The target was an RTX toxin-activating lysine-acyltransferase from Betaproteobacteria.

Target sequence: MNAHAPSIAIVAPGLIEQRWNEAEVLGSAVWLWMHSASHRDFPLHTLPTLLLPAIKHRQFILASQADKPVFYLSWANFDLQAERRYLSNNPLSMPEADWNCGDRQWLLDWVAPFGHTQAMSRMLKRRLFANRCLRTLYHRGNERGFRIKHFRGSAVLPAQAREWFESHPVAYPDQSSPD

Starting nanobody, numbered sequentially: QVQLVESGGGPVEAGGSLRLSCAASGRDFRYAFMAWFRQAPGKEREFLSVLSASGDTLSIADSVKGRFTMSRDPAKITVYLQMNGLKPEDTAVYYCAAQAPGFVNGIPIEPRYDDWGQGTQVTVSS

All structures and binding effects described here were predicted by computation, and none was measured.

## Mutant P101R

P101, in the binder's CDR3, rested against target residues F42 and T46. Its substitution with arginine was predicted to be severely damaging. No reliable binding pose emerged, perhaps because a long, charged side chain fitted poorly where a compact ring had met a largely nonpolar surface.

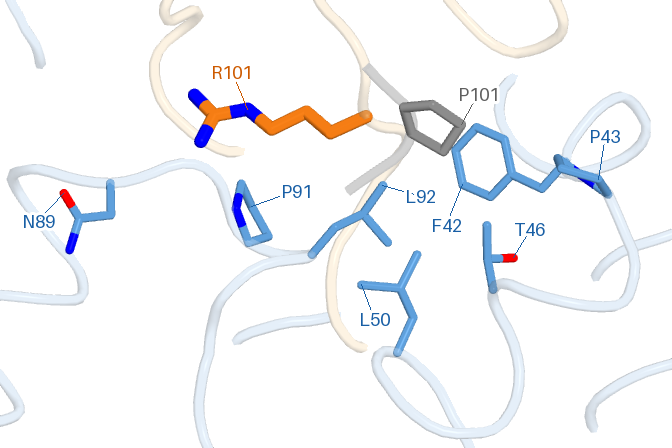
P101R beside target F42, T46 and their neighbours, with the old side chain gray, the new one orange and target residues blue. Dashes in these pictures mark polar contacts in a single prediction; the text follows the consensus of the predictions, so the two can differ.

## Mutant L58W

In CDR2, L58 lay against the target's A37. The tryptophan mutant underperformed the parent sequence by a wide margin in silico. It could not be placed confidently on the target, suggesting that the site did not accommodate a large aromatic ring.

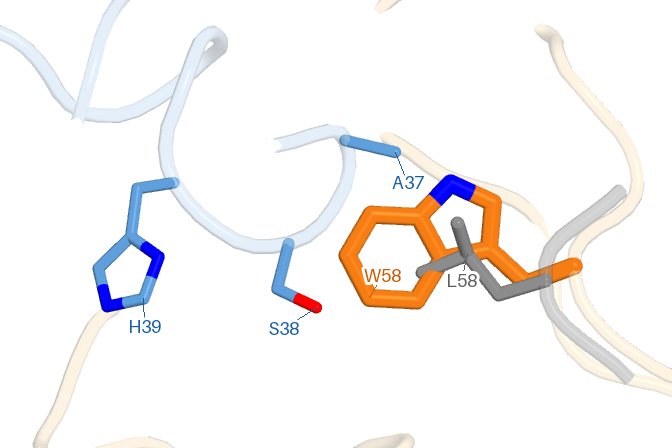
L58W near target A37, S38 and H39.

## Mutant F33Q+D56Y

F33 in CDR1 contacted target S38 and F42, while D56 in CDR2 formed a salt bridge with target R40. Changing both was predicted to be harmful. Q33 only grazed target A37, Y56 found no stable partner, and the framework's E44 lost its salt bridge to target R144. Removing either the aromatic packing or the charge pairing could have been responsible.

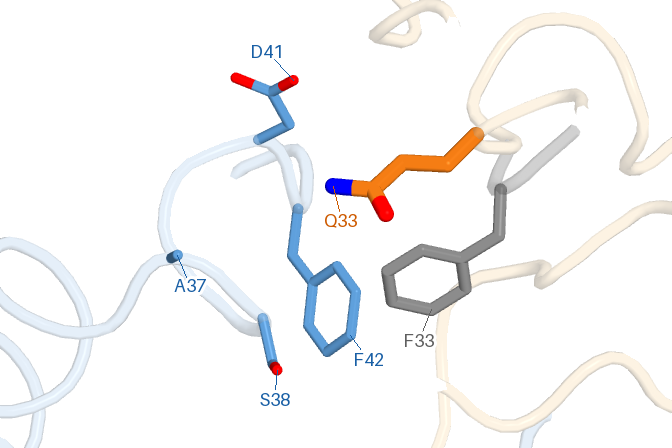
F33Q near target A37, S38, D41 and F42.

## Mutant Q99R+A100P

Within CDR3, Q99 had no persistent target contact, and A100 only brushed target N90 and L92. This mutant outperformed the parent sequence in silico and replaced it. R99 and P100 engaged the target much as their predecessors had, so contacts did not explain the gain. Proline may have stiffened the loop, but neither substitution was tested alone.

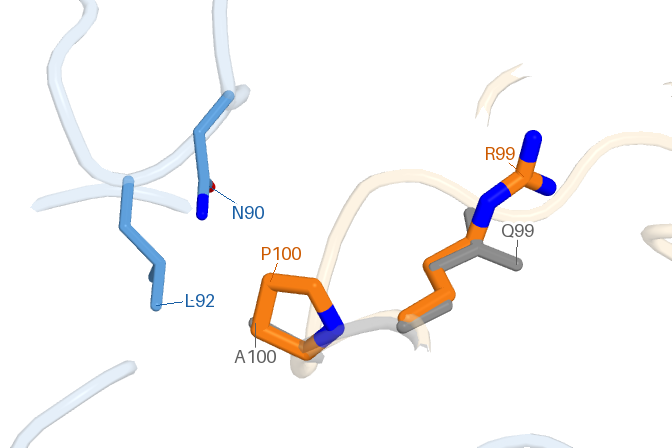
Q99R+A100P with target N90 and L92.

## Mutant S52V+G102L

S52 in CDR2 lightly touched target A37 and D41, and G102 in CDR3 sat at the edge of target F42, L50 and P91. The predicted effect of the pair was very damaging, and no dependable pose remained. Leucine may have crowded a space suited to glycine, although valine also removed a hydroxyl near the target's D41.

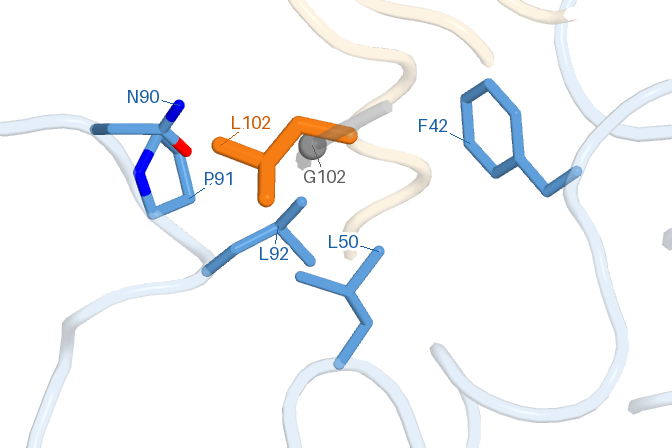
G102L among target F42, L50 and P91.

## Mutant Y31R+E110I

Y31 in CDR1 leaned on target P43, and E110 in CDR3 touched and hydrogen-bonded to target H139. In silico, the double mutant greatly underperformed the parent sequence. Its position on the target became uncertain. Loss of the ring against proline, a favorable pairing in general, was a plausible cause, but it could not be separated from the change at 110.

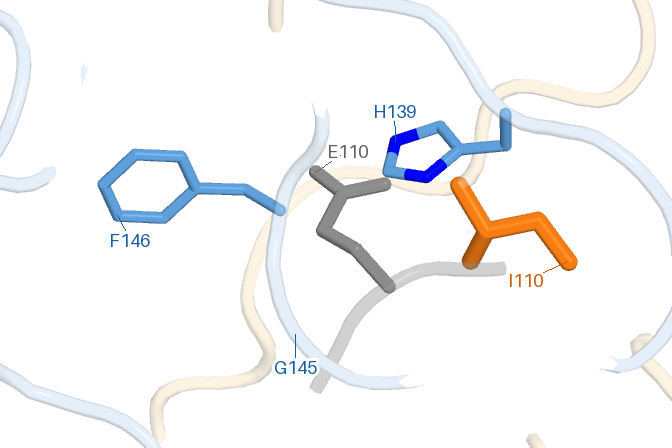
E110I near target H139, G145 and F146.

## Mutant L58F

Phenylalanine was introduced at position 58, where the binder's leucine still met target A37. This was predicted to be highly harmful. F58 kept no lasting contact with the target. Together with the tryptophan result, this suggested that the site suited leucine's smaller, more flexible shape better than a flat ring.

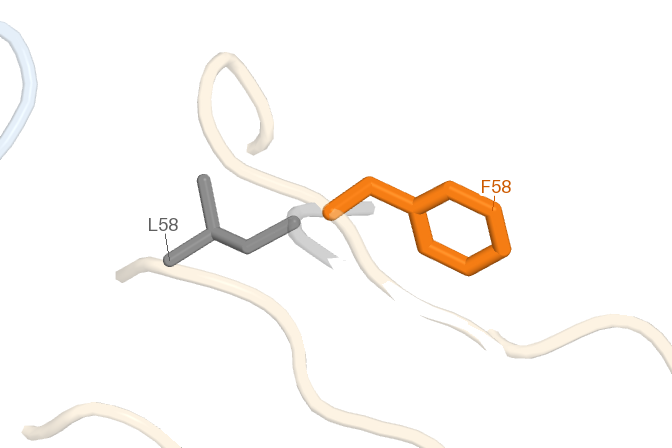
L58F, with no target residue near enough to be drawn.

## Mutant A32Y

A32 in CDR1 made no sustained contact with the target. Tyrosine here was predicted to be advantageous, and the mutant became the parent sequence. Y32 did not engage the target either. Elsewhere, framework F47 gained contact with target G141, while V104 and P111 lost theirs with target F42 and G145, respectively. The benefit was presumably indirect, perhaps through support of the binding loops.

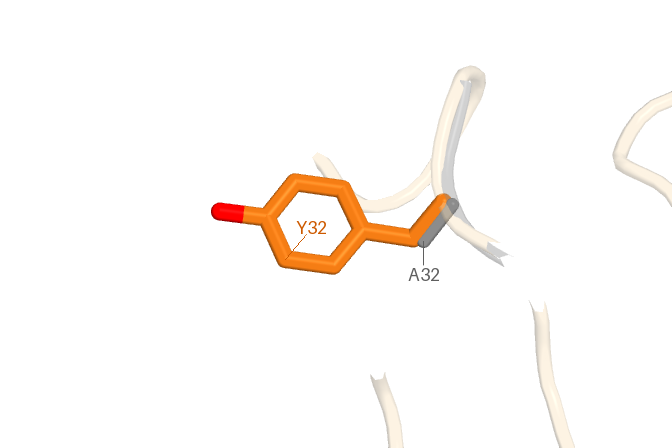
A32Y, with no target residue within drawing range.

## Mutant G102P+E110A

G102 lay just within reach of target F42, L50, P91 and D109, while E110 contacted target H139 and shared a backbone hydrogen bond with it. The combination was predicted to be strongly damaging. It yielded no trustworthy pose. Proline permits far fewer backbone shapes than glycine and may have distorted CDR3, though alanine's contribution was unresolved.

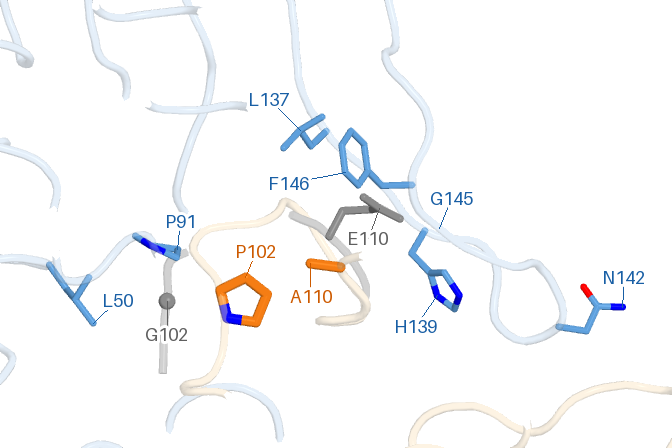
G102P+E110A with target residues including L50, P91 and H139.

## Mutant F33G+S54L

F33 covered target S38 and F42, and S54 in CDR2 hydrogen-bonded to target D41 through both backbone and side chain. This mutant heavily underperformed in silico. G33 lost its hold on the target, and L54 kept the backbone bond but offered D41 only packing in place of the hydroxyl bond. Framework R45 also approached the like-charged target R144. The lost ring, lost hydroxyl and repulsion could each have contributed.

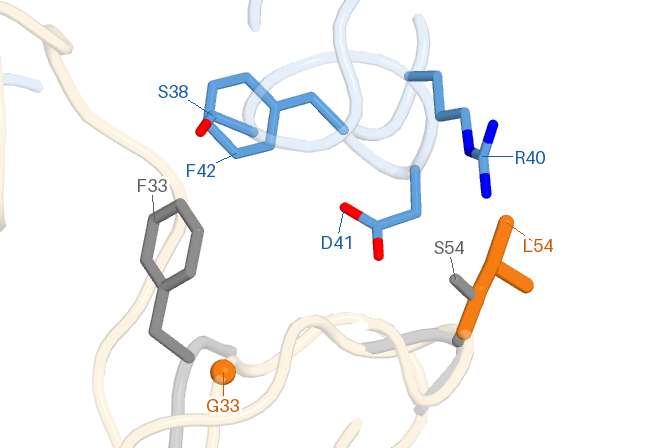
F33G+S54L with target S38, R40, D41 and F42.

## Mutant G102Y

G102, in glancing contact with target F42, L50, P91 and D109, was changed on its own to tyrosine. The substitution was predicted to be extremely harmful. As with the leucine and proline mutants, no convincing pose was found. This position therefore appeared to need glycine's small size or backbone freedom, possibly to seat neighbouring F103 among the target's hydrophobic residues.

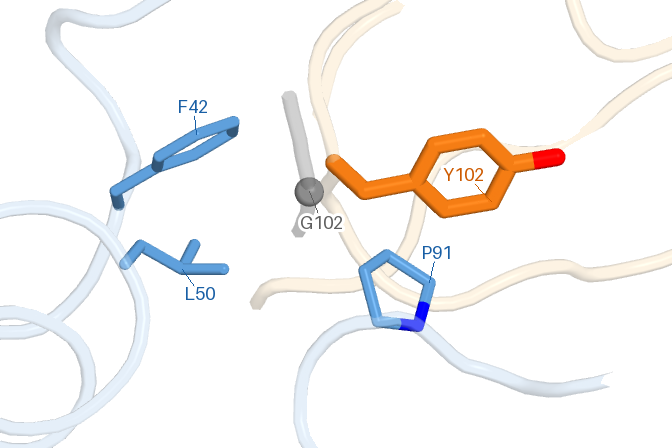
G102Y beside target F42, L50 and P91.

## Mutant E110K+D114E

In CDR3, E110 engaged target H139, and D114 hydrogen-bonded to target N90. The pair was predicted to be tolerated, with no clear gain, so the parent sequence was retained. K110 had no regular partner, whereas E114 preserved the bond to N90. Binder V104 lost its backbone bond to target W110, while N105 gained a bond to the backbone of target L108. These shifts may have balanced out, and an acid at 110 seemed dispensable.

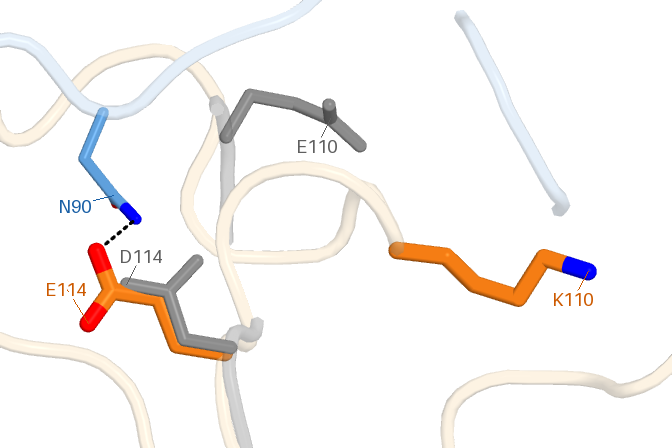
E110K+D114E with target N90.

## Mutant E110D+D114A

The same positions, contacting target H139 and N90 respectively, next received shorter side chains. This was predicted to be helpful, and both substitutions entered the parent sequence. D110 only skimmed target L137, H139 and F146, and A114 no longer held N90. However, binder R112 gained packing against target L87 and F146, and A53 gained a backbone hydrogen bond to target D41. The shorter residues may have let the loops settle differently, although neither could be credited alone.

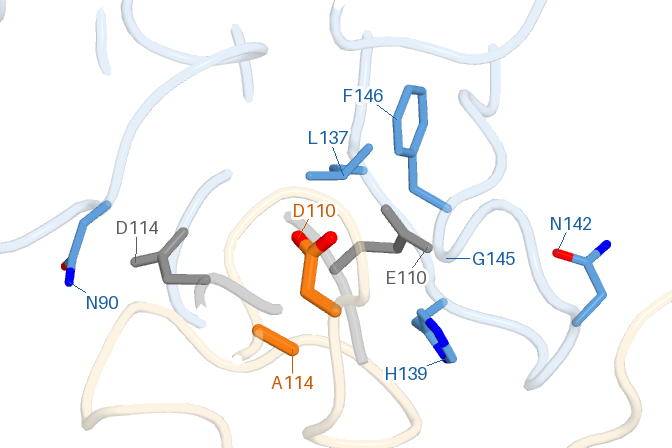
E110D+D114A with target N90, L137, H139 and F146.

## Mutant Y31K+D56K

Y31 rested on target P43, and D56 paired with target R40. With lysine at both positions, the mutant drastically underperformed the parent sequence in silico. No credible pose was obtained. K56 would have put a positive charge beside R40, and K31 removed the ring from P43; either could account for the result.

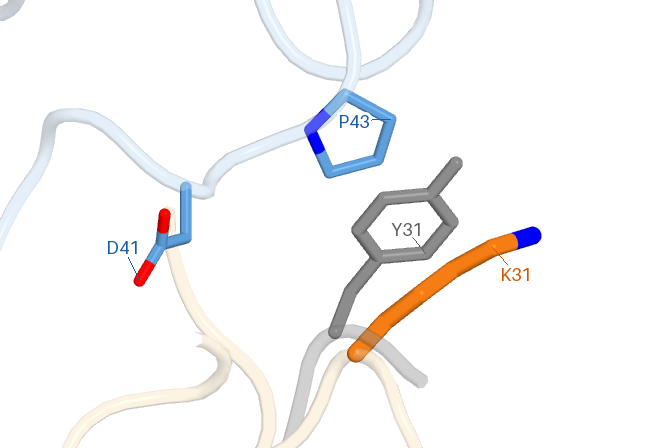
Y31K near target D41 and P43.

## Mutant R112W

R112 in CDR3 hydrogen-bonded to the backbone of target Y86 and L87 and lay against L87 and F146. Tryptophan was predicted to be harmless but offered no clear improvement, and it was not carried forward. W112 bonded to the backbone of target Y86 and N89 and nestled against Y86, N89, P91 and L137. Binder Y113 lost its contacts with target N89, N90 and P91, so the new ring probably traded one set of interactions for another.

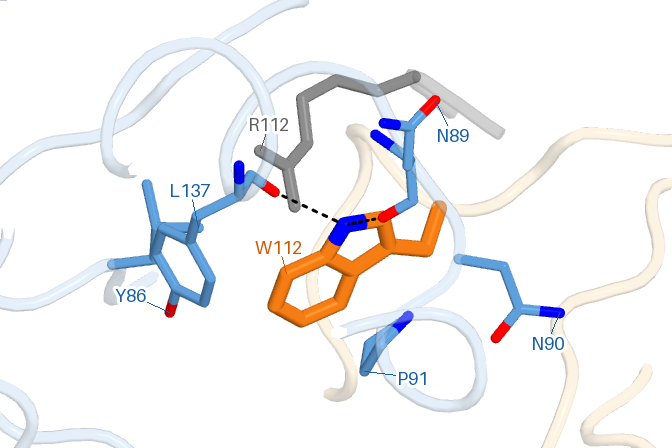
R112W with target Y86, N89, N90, P91 and L137.

## Final design and binding preferences

The best design carried A32Y+Q99R+A100P+E110D+D114A. It far outperformed the starting nanobody in silico, and its interface was predicted with confidence.

Final sequence: QVQLVESGGGPVEAGGSLRLSCAASGRDFRYYFMAWFRQAPGKEREFLSVLSASGDTLSIADSVKGRFTMSRDPAKITVYLQMNGLKPEDTAVYYCAARPPGFVNGIPIDPRYADWGQGTQVTVSS

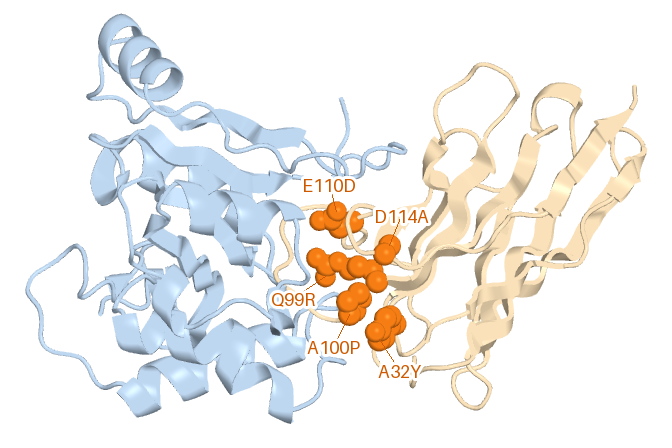
The final complex, with the target pale blue, the binder pale orange and side chains differing from the start as orange spheres.

The predictions favored an interface centred on CDR3. Aromatic F103 sat among target L50, Y86, P91, M94, W99 and L108, V104 made backbone bonds to target D109 and W110, and polar N105 bonded to target T136. These binder residues were never varied, so their importance was inferred from contacts. Just before them, compact P101 and G102 were preferred. Position 112 accepted arginine or tryptophan, both large and able to donate hydrogen bonds to the target backbone.

Along target residues 37 to 43, the models favored leucine at binder position 58, against A37. With less certainty, since these positions changed only in pairs, they favored aromatic rings at 31 and 33, serines at 52 and 54 for target D41, and an acid at 56 for target R40.

The changes to avoid, on these predictions, were arginine at 101, added bulk at 102, aromatic rings at 58 and probably a positive charge facing target R40. The predicted gains came instead from peripheral positions, with tyrosine at 32, arginine and proline together at 99 and 100, and shorter side chains together at 110 and 114.